A site that mixes charge with exposed nonpolar surface asks a binder to cover the one without leaving the other unpaired. On the target, an HTH hxlR-type domain-containing protein from Bacilli, acidic and basic side chains lay among aromatic rings across several helices and loops. The starting design, an 80-residue minibinder, met this surface with two helices.

Target sequence: MTRKIYNCENGCAVESTLQIISGRWKSVILYHLMFDGELRYNELQKFIPGITRRMVSLQLKDLETDGLIYRKVVQEKPLQVVYGMTNYGNSLKNIIELLYHWGEDFNHKNAGKLEEESLTGY

Starting binder sequence: SEEEERRRRQEAAVAEAAEIIARLRKSFERHFRAAYERYVASGGDSEEATSYFQYLLKRHAKDFKKQVKSVLKDLAEALQ

Here is the predicted structure of the unmutated complex.
């Protein structure tokens, strides 16, 4: 994906932020790495039910390429790798927190119908 | 032997599942505590504050149940 700088001539700086955190699962992965700490690949899959192995791999690669997360070998026998937030990635923490809280409020305000249907559909 | 290797593989699968469940439980506890802190900060006496607190607890409990179910499914497959 080609990244752009958005400014007064080409759009809004909000679009620069969205191009980096937009996409299925990216913000959710960032949320868990920010608040649950370093996680192994297998742990990320279990923290986010419904995400496939392919999707986890694709999102982690994109986030690493953008400099938001790092990959670290913590043990070699057996090989264990963790993913964590870079200092640059952690600068998004306040933004991710605000998104989370707005989403909780939205979900609660709309939960009467959605919650009932979700409970019966599980 | 094949039996020793099978036992070692099964023991590793059980340890992996337990480790992941421990991490998931800590995440659930964090969410539970955050929900309670929000409830206390709101004064905690209104029907609206109680409803929101109950909603968050139900949501987080549902997420945790899904997470554990996924781990246990993988474990069951590994034990066969």
């Amino acid at each position: 994906m080609t990244r752009k700088i958005y400014n007064c001539e080409n759009g809004c700086a909000v679009e620069s932020t969205l191009q980096i955190i937009s996409g299925r699962w990216k913000s959710v992965i960032l949320y868990h790495l920010m608040f649950d700490g370093e996680l192994r690949y297998n742990e990320l899959q279990k923290f986010i039910p419904g995400i496939t192995r392919r999707m986890v791999s694709l999102q982690l690669k994109d986030l690493e390429t953008d400099g938001l997360i790092y990959r670290k070998v913590v043990q070699e026998k057996p090989l264990q790798v963790v993913y964590g937030m870079t200092n640059y990635g952690n600068s998004l923490k306040n933004i991710i927190e605000l998104l989370y809280h707005w989403g909780e409020d939205f979900n609660h305000k709309n939960a009467g119908k959605l919650e009932e249907e979700s409970l019966t559909g599980y | 032997s094949e039996e020793e290797e099978r036992r070692r593989r099964q023991e590793a699968a059980v340890a992996e599942a337990a480790e992941i469940i421990a991490r998931l439980r800590k995440s659930f506890e964090r969410h539970f505590r955050a929900a309670y802190e929000r409830y206390v900060a709101s004064g905690g006496d209104s029907e609206e504050a109680t409803s929101y607190f109950q909603y968050l607890l139900k949501r987080h409990a549902k997420d945790f149940k899904k997470q554990v179910k996924s781990v246990l499914k993988d474990l069951a497959e590994a034990l066969q």

Helix 1 ran past target R40, E43, F47 and Y31 toward E104, while helix 2 returned from target H108 to P49 and K46. Each candidate was made from, and compared with, the best design so far, called the template. All structures and outcomes were computed, and none was confirmed by experiment.

## Candidate 1: R23K/H31F

Predicted engagement of the target by the R23K/H31F variant waned sharply. Binder R23 had paired with target E43 and hydrogen-bonded to the backbone of D36 and E38, while binder H31 had hydrogen-bonded to target Y31. Lysine offers fewer donors than arginine, and a phenyl ring none. No reliable pose emerged, and the two effects could not be separated.

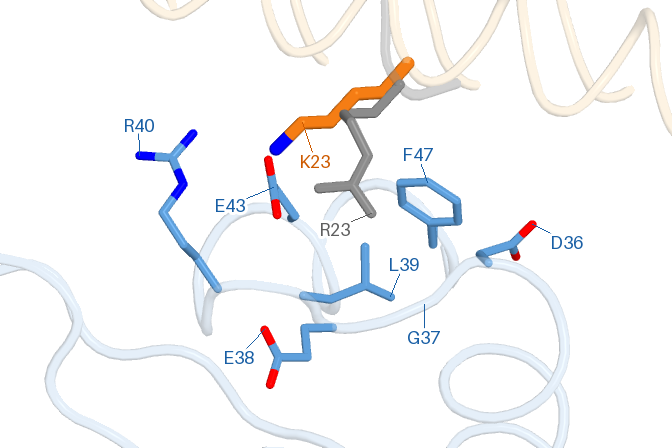
R23K overlaid on the template's pose, with the old side chain gray, the new one orange and target residues including D36, E43 and F47 blue. In every panel, a dashed line is a polar contact in that particular model; the text counts only contacts that most of the models share.

## Candidate 2: Y52Q

Relative to the template, Y52Q was predicted to strongly disfavor complex formation. The tyrosine, on helix 2, had hydrogen-bonded to target D105 and rested against H108. Glutamine is polar but lacks the ring and its reach, which may explain why the binder could no longer be placed with confidence.

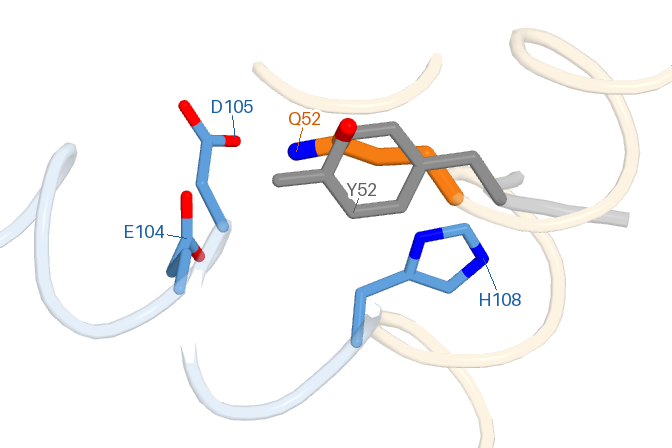
Y52Q overlaid on the template's pose, near target D105 and H108.

## Candidate 3: K58Y

If tested, K58Y would be expected to come out about level with the template. The lysine had no steady partner, whereas tyrosine lay against target L119. Binder Y52 gained a backbone hydrogen bond to target D105, but contacts with target N42 and K46 were lost, perhaps offsetting the gains. The substitution was not kept.

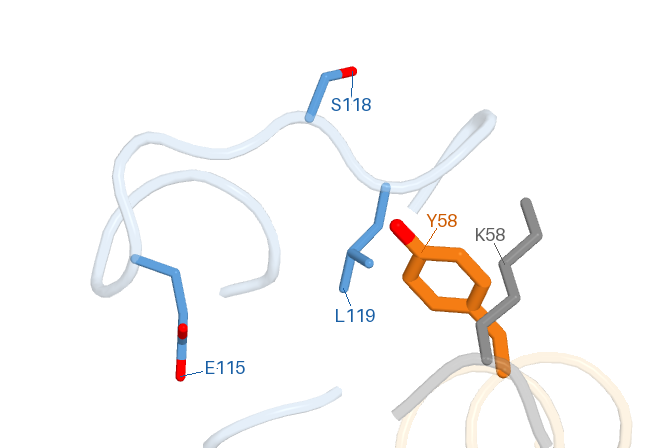
K58Y with target E115, S118 and L119.

## Candidate 4: K58G

Modelled engagement by the K58G variant persisted essentially unchanged, and the template stood. Neither residue contacted the target steadily, although a few contacts shifted elsewhere. Tolerance of both tyrosine and glycine suggested that this helix 2 side chain contributed little.

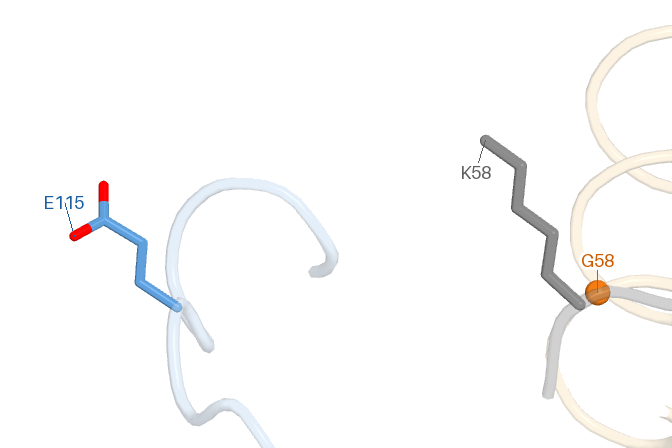
K58G with target E115.

## Candidate 5: L56F/K58M

In the predictions, L56F/K58M seemed to weigh heavily against complex formation. Binder L56 had packed against target E104, and the variant had no dependable pose. Given the tolerance at position 58, crowding by the larger phenylalanine was the likelier cause, though it was not examined alone.

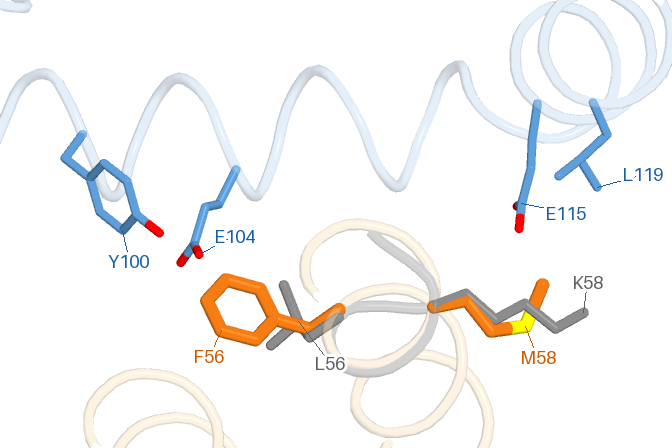
L56F/K58M overlaid on the template's pose, near target Y100, E104 and L119.

## Candidate 6: Q67W

Q67W would be expected to fall far behind the template in a test. From helix 2, glutamine had hydrogen-bonded to the backbone of target F47 while fitting against F47 and P49. A bulky indole probably could not reproduce that fit, and no convincing complex was obtained.

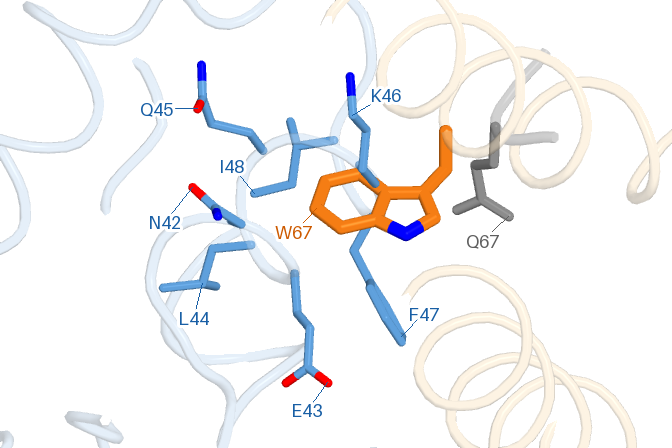
Q67W overlaid on the template's pose, near target K46, F47 and I48.

## Candidate 7: L56A/D74P

Computed engagement by the L56A/D74P variant dropped steeply. Alanine shortened the side chain that had met target E104, while proline removed the carboxylate paired with target K46 and may have distorted helix 2. Either could have left the binder without a settled pose.

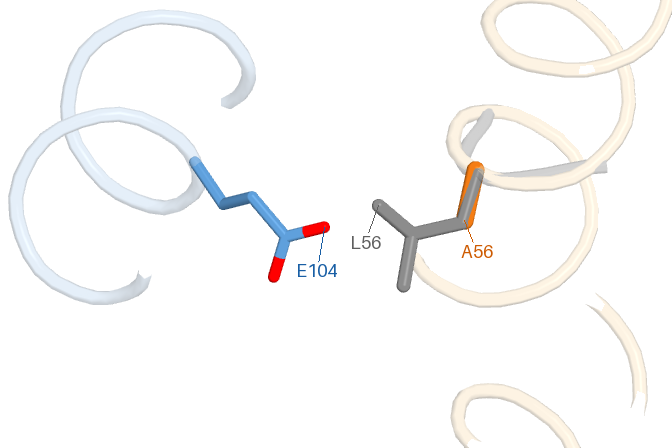
L56A overlaid on the template's pose, beside target E104.

## Candidate 8: R23K

Relative to the template, R23K was predicted to favor complex formation, and it was carried forward. Lysine kept the salt bridge to target E43 and packed against E43 and F47, giving up arginine's backbone hydrogen bonds. Those bonds were apparently dispensable, and the slimmer cation may have fitted better. In hindsight, this implicated H31F, alone or in combination, in the first candidate's decline.

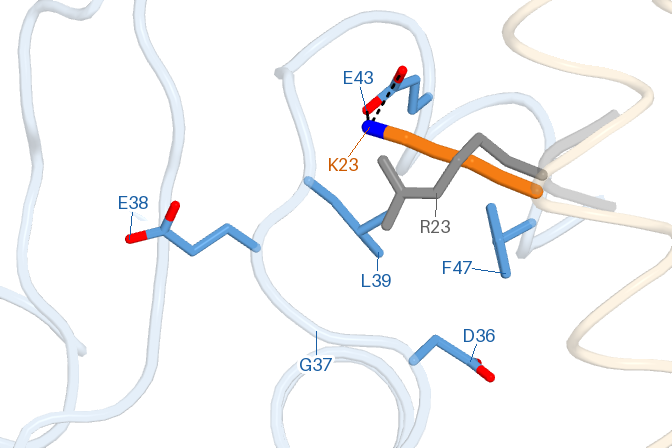
R23K with target D36, E38, E43 and F47.

## Candidate 9: S51D/D63I

If tested, S51D/D63I would be expected to come out ahead, and it became the template. Serine had only grazed target H108, whereas aspartate, a good acceptor, hydrogen-bonded to it. Position 63 had no steady contact before or after, though binder H60 gained a hydrogen bond to target Y100. Neither substitution could be credited separately.

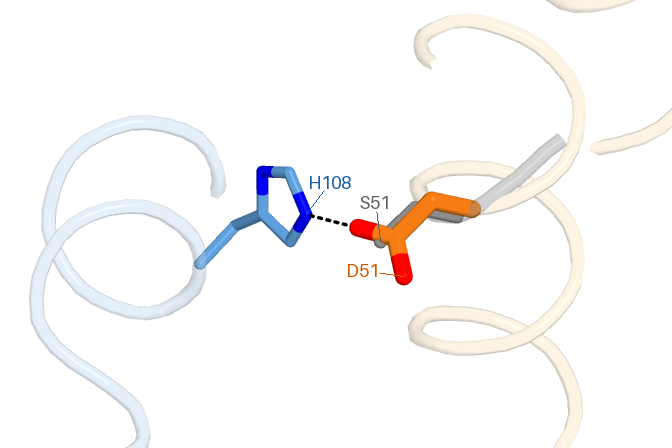
S51D with target H108.

## Candidate 10: K23N/R38N

Predicted engagement by the K23N/R38N variant weakened greatly. Binder K23 had formed a salt bridge with target E43, and binder R38 with target E104 and D105. The asparagines instead hydrogen-bonded to target E43 and H101, and binder Y52 lost its bonds to target D105. Neutral amides seemed poor replacements for cations facing acidic patches, even though binder R59 now paired with target E104.

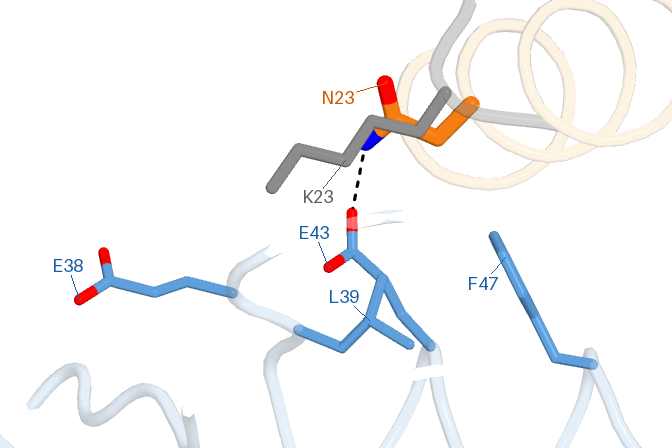
K23N with target E38, L39, E43 and F47.

## Candidate 11: R38E

Compared with the template, R38E was computed to disfavor the complex severely. It put a negative charge where helix 1 had paired with target E104 and D105. Repulsion among the carboxylates plausibly accounted for the absence of a reliable pose.

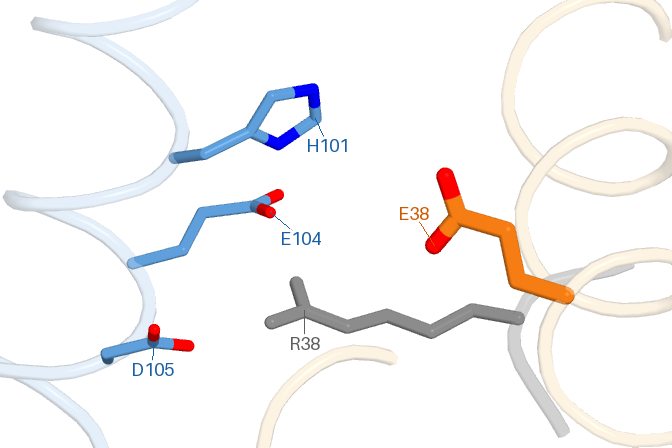
R38E overlaid on the template's pose, near target H101, E104 and D105.

## Candidate 12: F32N

F32N would be expected to outperform the template in a test, and it was retained. Neither side chain touched the target steadily, so direct contacts did not explain the gain. Elsewhere, binder H31 came against target Y122, and binder Y55 and R59 hydrogen-bonded to the backbone of target N107 and G121, respectively. Some contacts with target Y31, F47 and Y100 lapsed, suggesting an indirect adjustment of the interface.

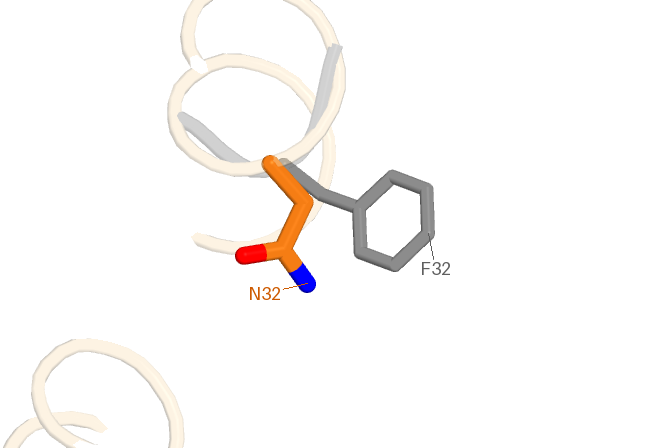
F32N, with no target residue close enough to be drawn.

## Candidate 13: K23W/Y55Q

Modelled engagement by the K23W/Y55Q variant waned drastically. Tryptophan removed the charge facing target E43, and glutamine removed the ring lying on target H108 and A111. With both helices altered and the pose uncertain, the loss could not be apportioned.

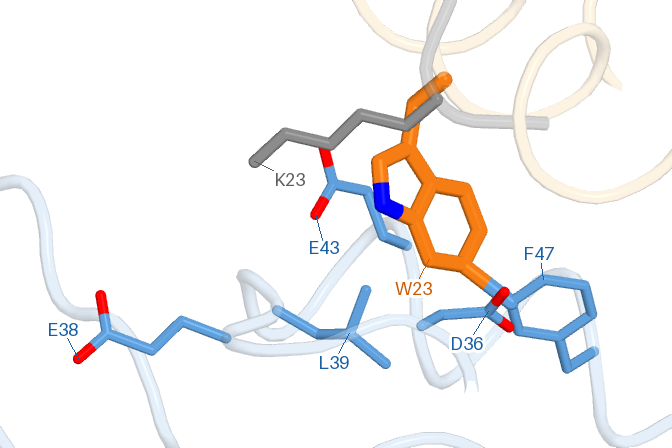
K23W with target D36, E43 and F47.

## Candidate 14: Y52Q

On the updated template, Y52Q was again predicted to strongly disfavor complex formation. Here tyrosine had hydrogen-bonded to both the side chain and backbone of target D105 while packing against D105 and H108. No credible pose remained, so the intervening substitutions apparently could not compensate for its removal.

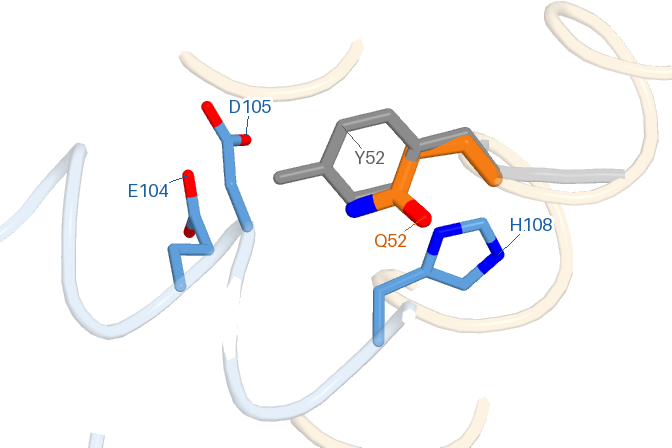
Y52Q overlaid on the template's pose, near target E104, D105 and H108.

## Candidate 15: Y55L

If tested, Y55L would be expected to trail the template. Tyrosine had covered target H108 and A111 and hydrogen-bonded to the N107 backbone, whereas leucine merely brushed H108. Binder D51 and Y52 each lost a hydrogen bond too, suggesting that the ring helped seat this end of helix 2.

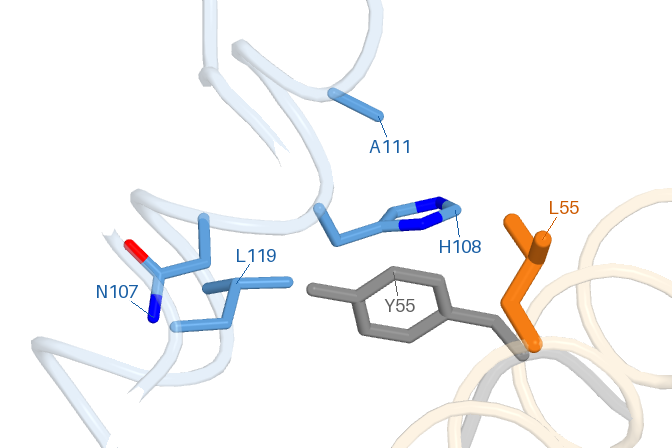
Y55L with target N107, H108, A111 and L119.

## Candidate 16: K66G

Computed engagement by the K66G variant fell sharply. Lysine had lain against target P49, and without it the binder found no well-defined position. Glycine offers no such packing surface and favors helices poorly, and either property may have mattered here.

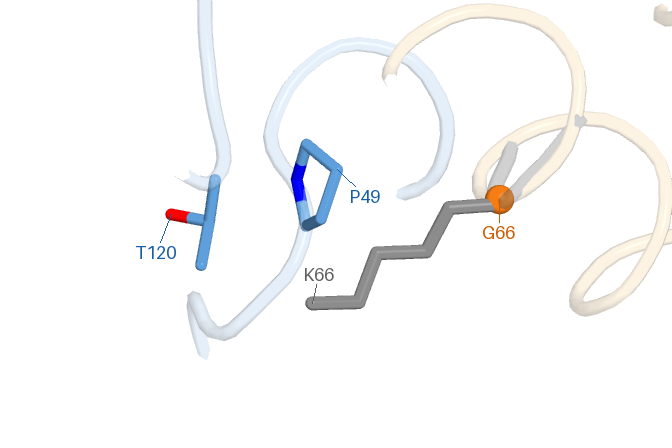
K66G overlaid on the template's pose, near target P49 and T120.

## Candidate 17: A61G

Relative to the template, A61G was predicted to make complex formation far less favorable. Alanine had no steady target contact, so the interface did not explain the loss of a reliable pose. Its methyl group may have supported the binder's own fold, in a way not needed at position 58, where glycine was tolerated.

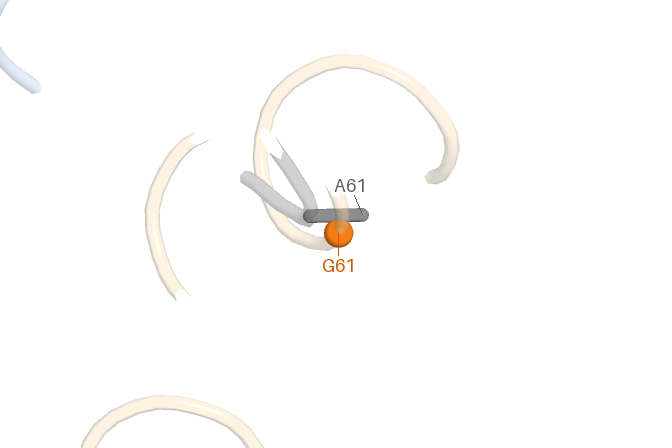
A61G overlaid on the template's pose, with no target residue close enough to be drawn.

## Candidate 18: Y55W/Q67N

In a test, Y55W/Q67N would be expected to finish far behind the template. Tryptophan enlarged the ring facing target H108 and A111 and lacked tyrosine's hydroxyl, while asparagine shortened the side chain that had reached the backbone of target F47. Either mismatch could have left the complex unresolved.

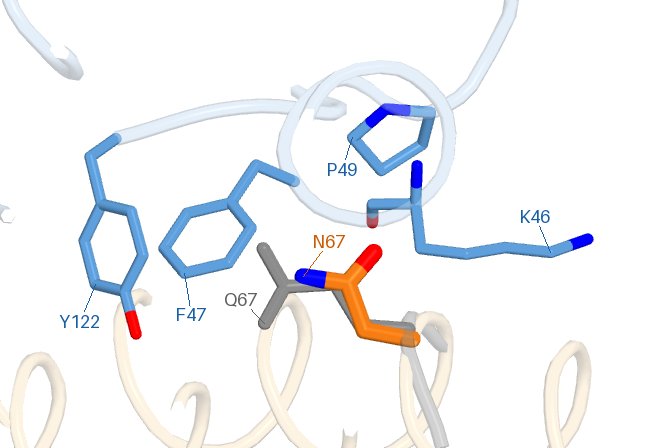
Q67N overlaid on the template's pose, near target K46, F47, P49 and Y122.

## The preferred design and its interface

The best design carried R23K/F32N/S51D/D63I. It ranked far above the starting design, and its interface was predicted with confidence.

Final binder sequence: SEEEERRRRQEAAVAEAAEIIAKLRKSFERHNRAAYERYVASGGDSEEATDYFQYLLKRHAKIFKKQVKSVLKDLAEALQ

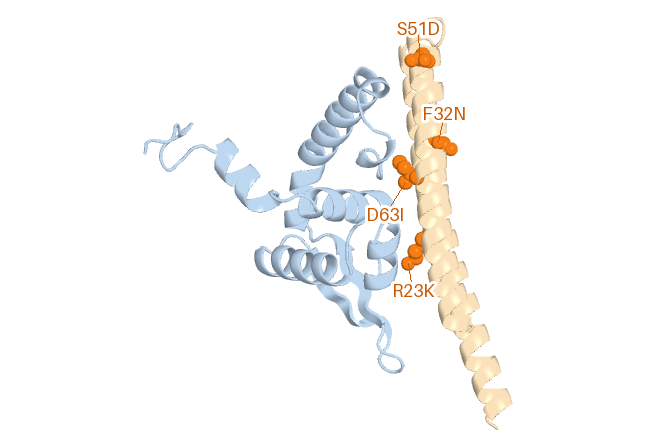
The final complex, with the target pale blue, the binder pale orange and side chains that differ from the start as orange spheres.

On helix 1, the predictions favored cations opposite the acidic patches: lysine at binder position 23 for target E43, and arginine at 38 for target E104 and D105. They also favored asparagine over phenylalanine at 32 and, less directly, histidine at 31 against target Y31. Binder E16 and E19 paired with target R40, and binder R30 with target D36, although these positions were never varied.

On helix 2, they favored tyrosines at 52 and 55, combining packing around target H108 with hydrogen bonds, and lysine at 66 and glutamine at 67 beside target P49. Support for binder D51, L56, I63 and D74 came only from paired substitutions; in the final complex these met target H108, E104, G121 and Y122, and K46, respectively. Binder position 58 was permissive. The changes to avoid, according to the predictions, were charge reversal at 38, loss of both cations at 23 and 38, replacement of either tyrosine, a bulky ring at 67, and glycine at 61 or 66.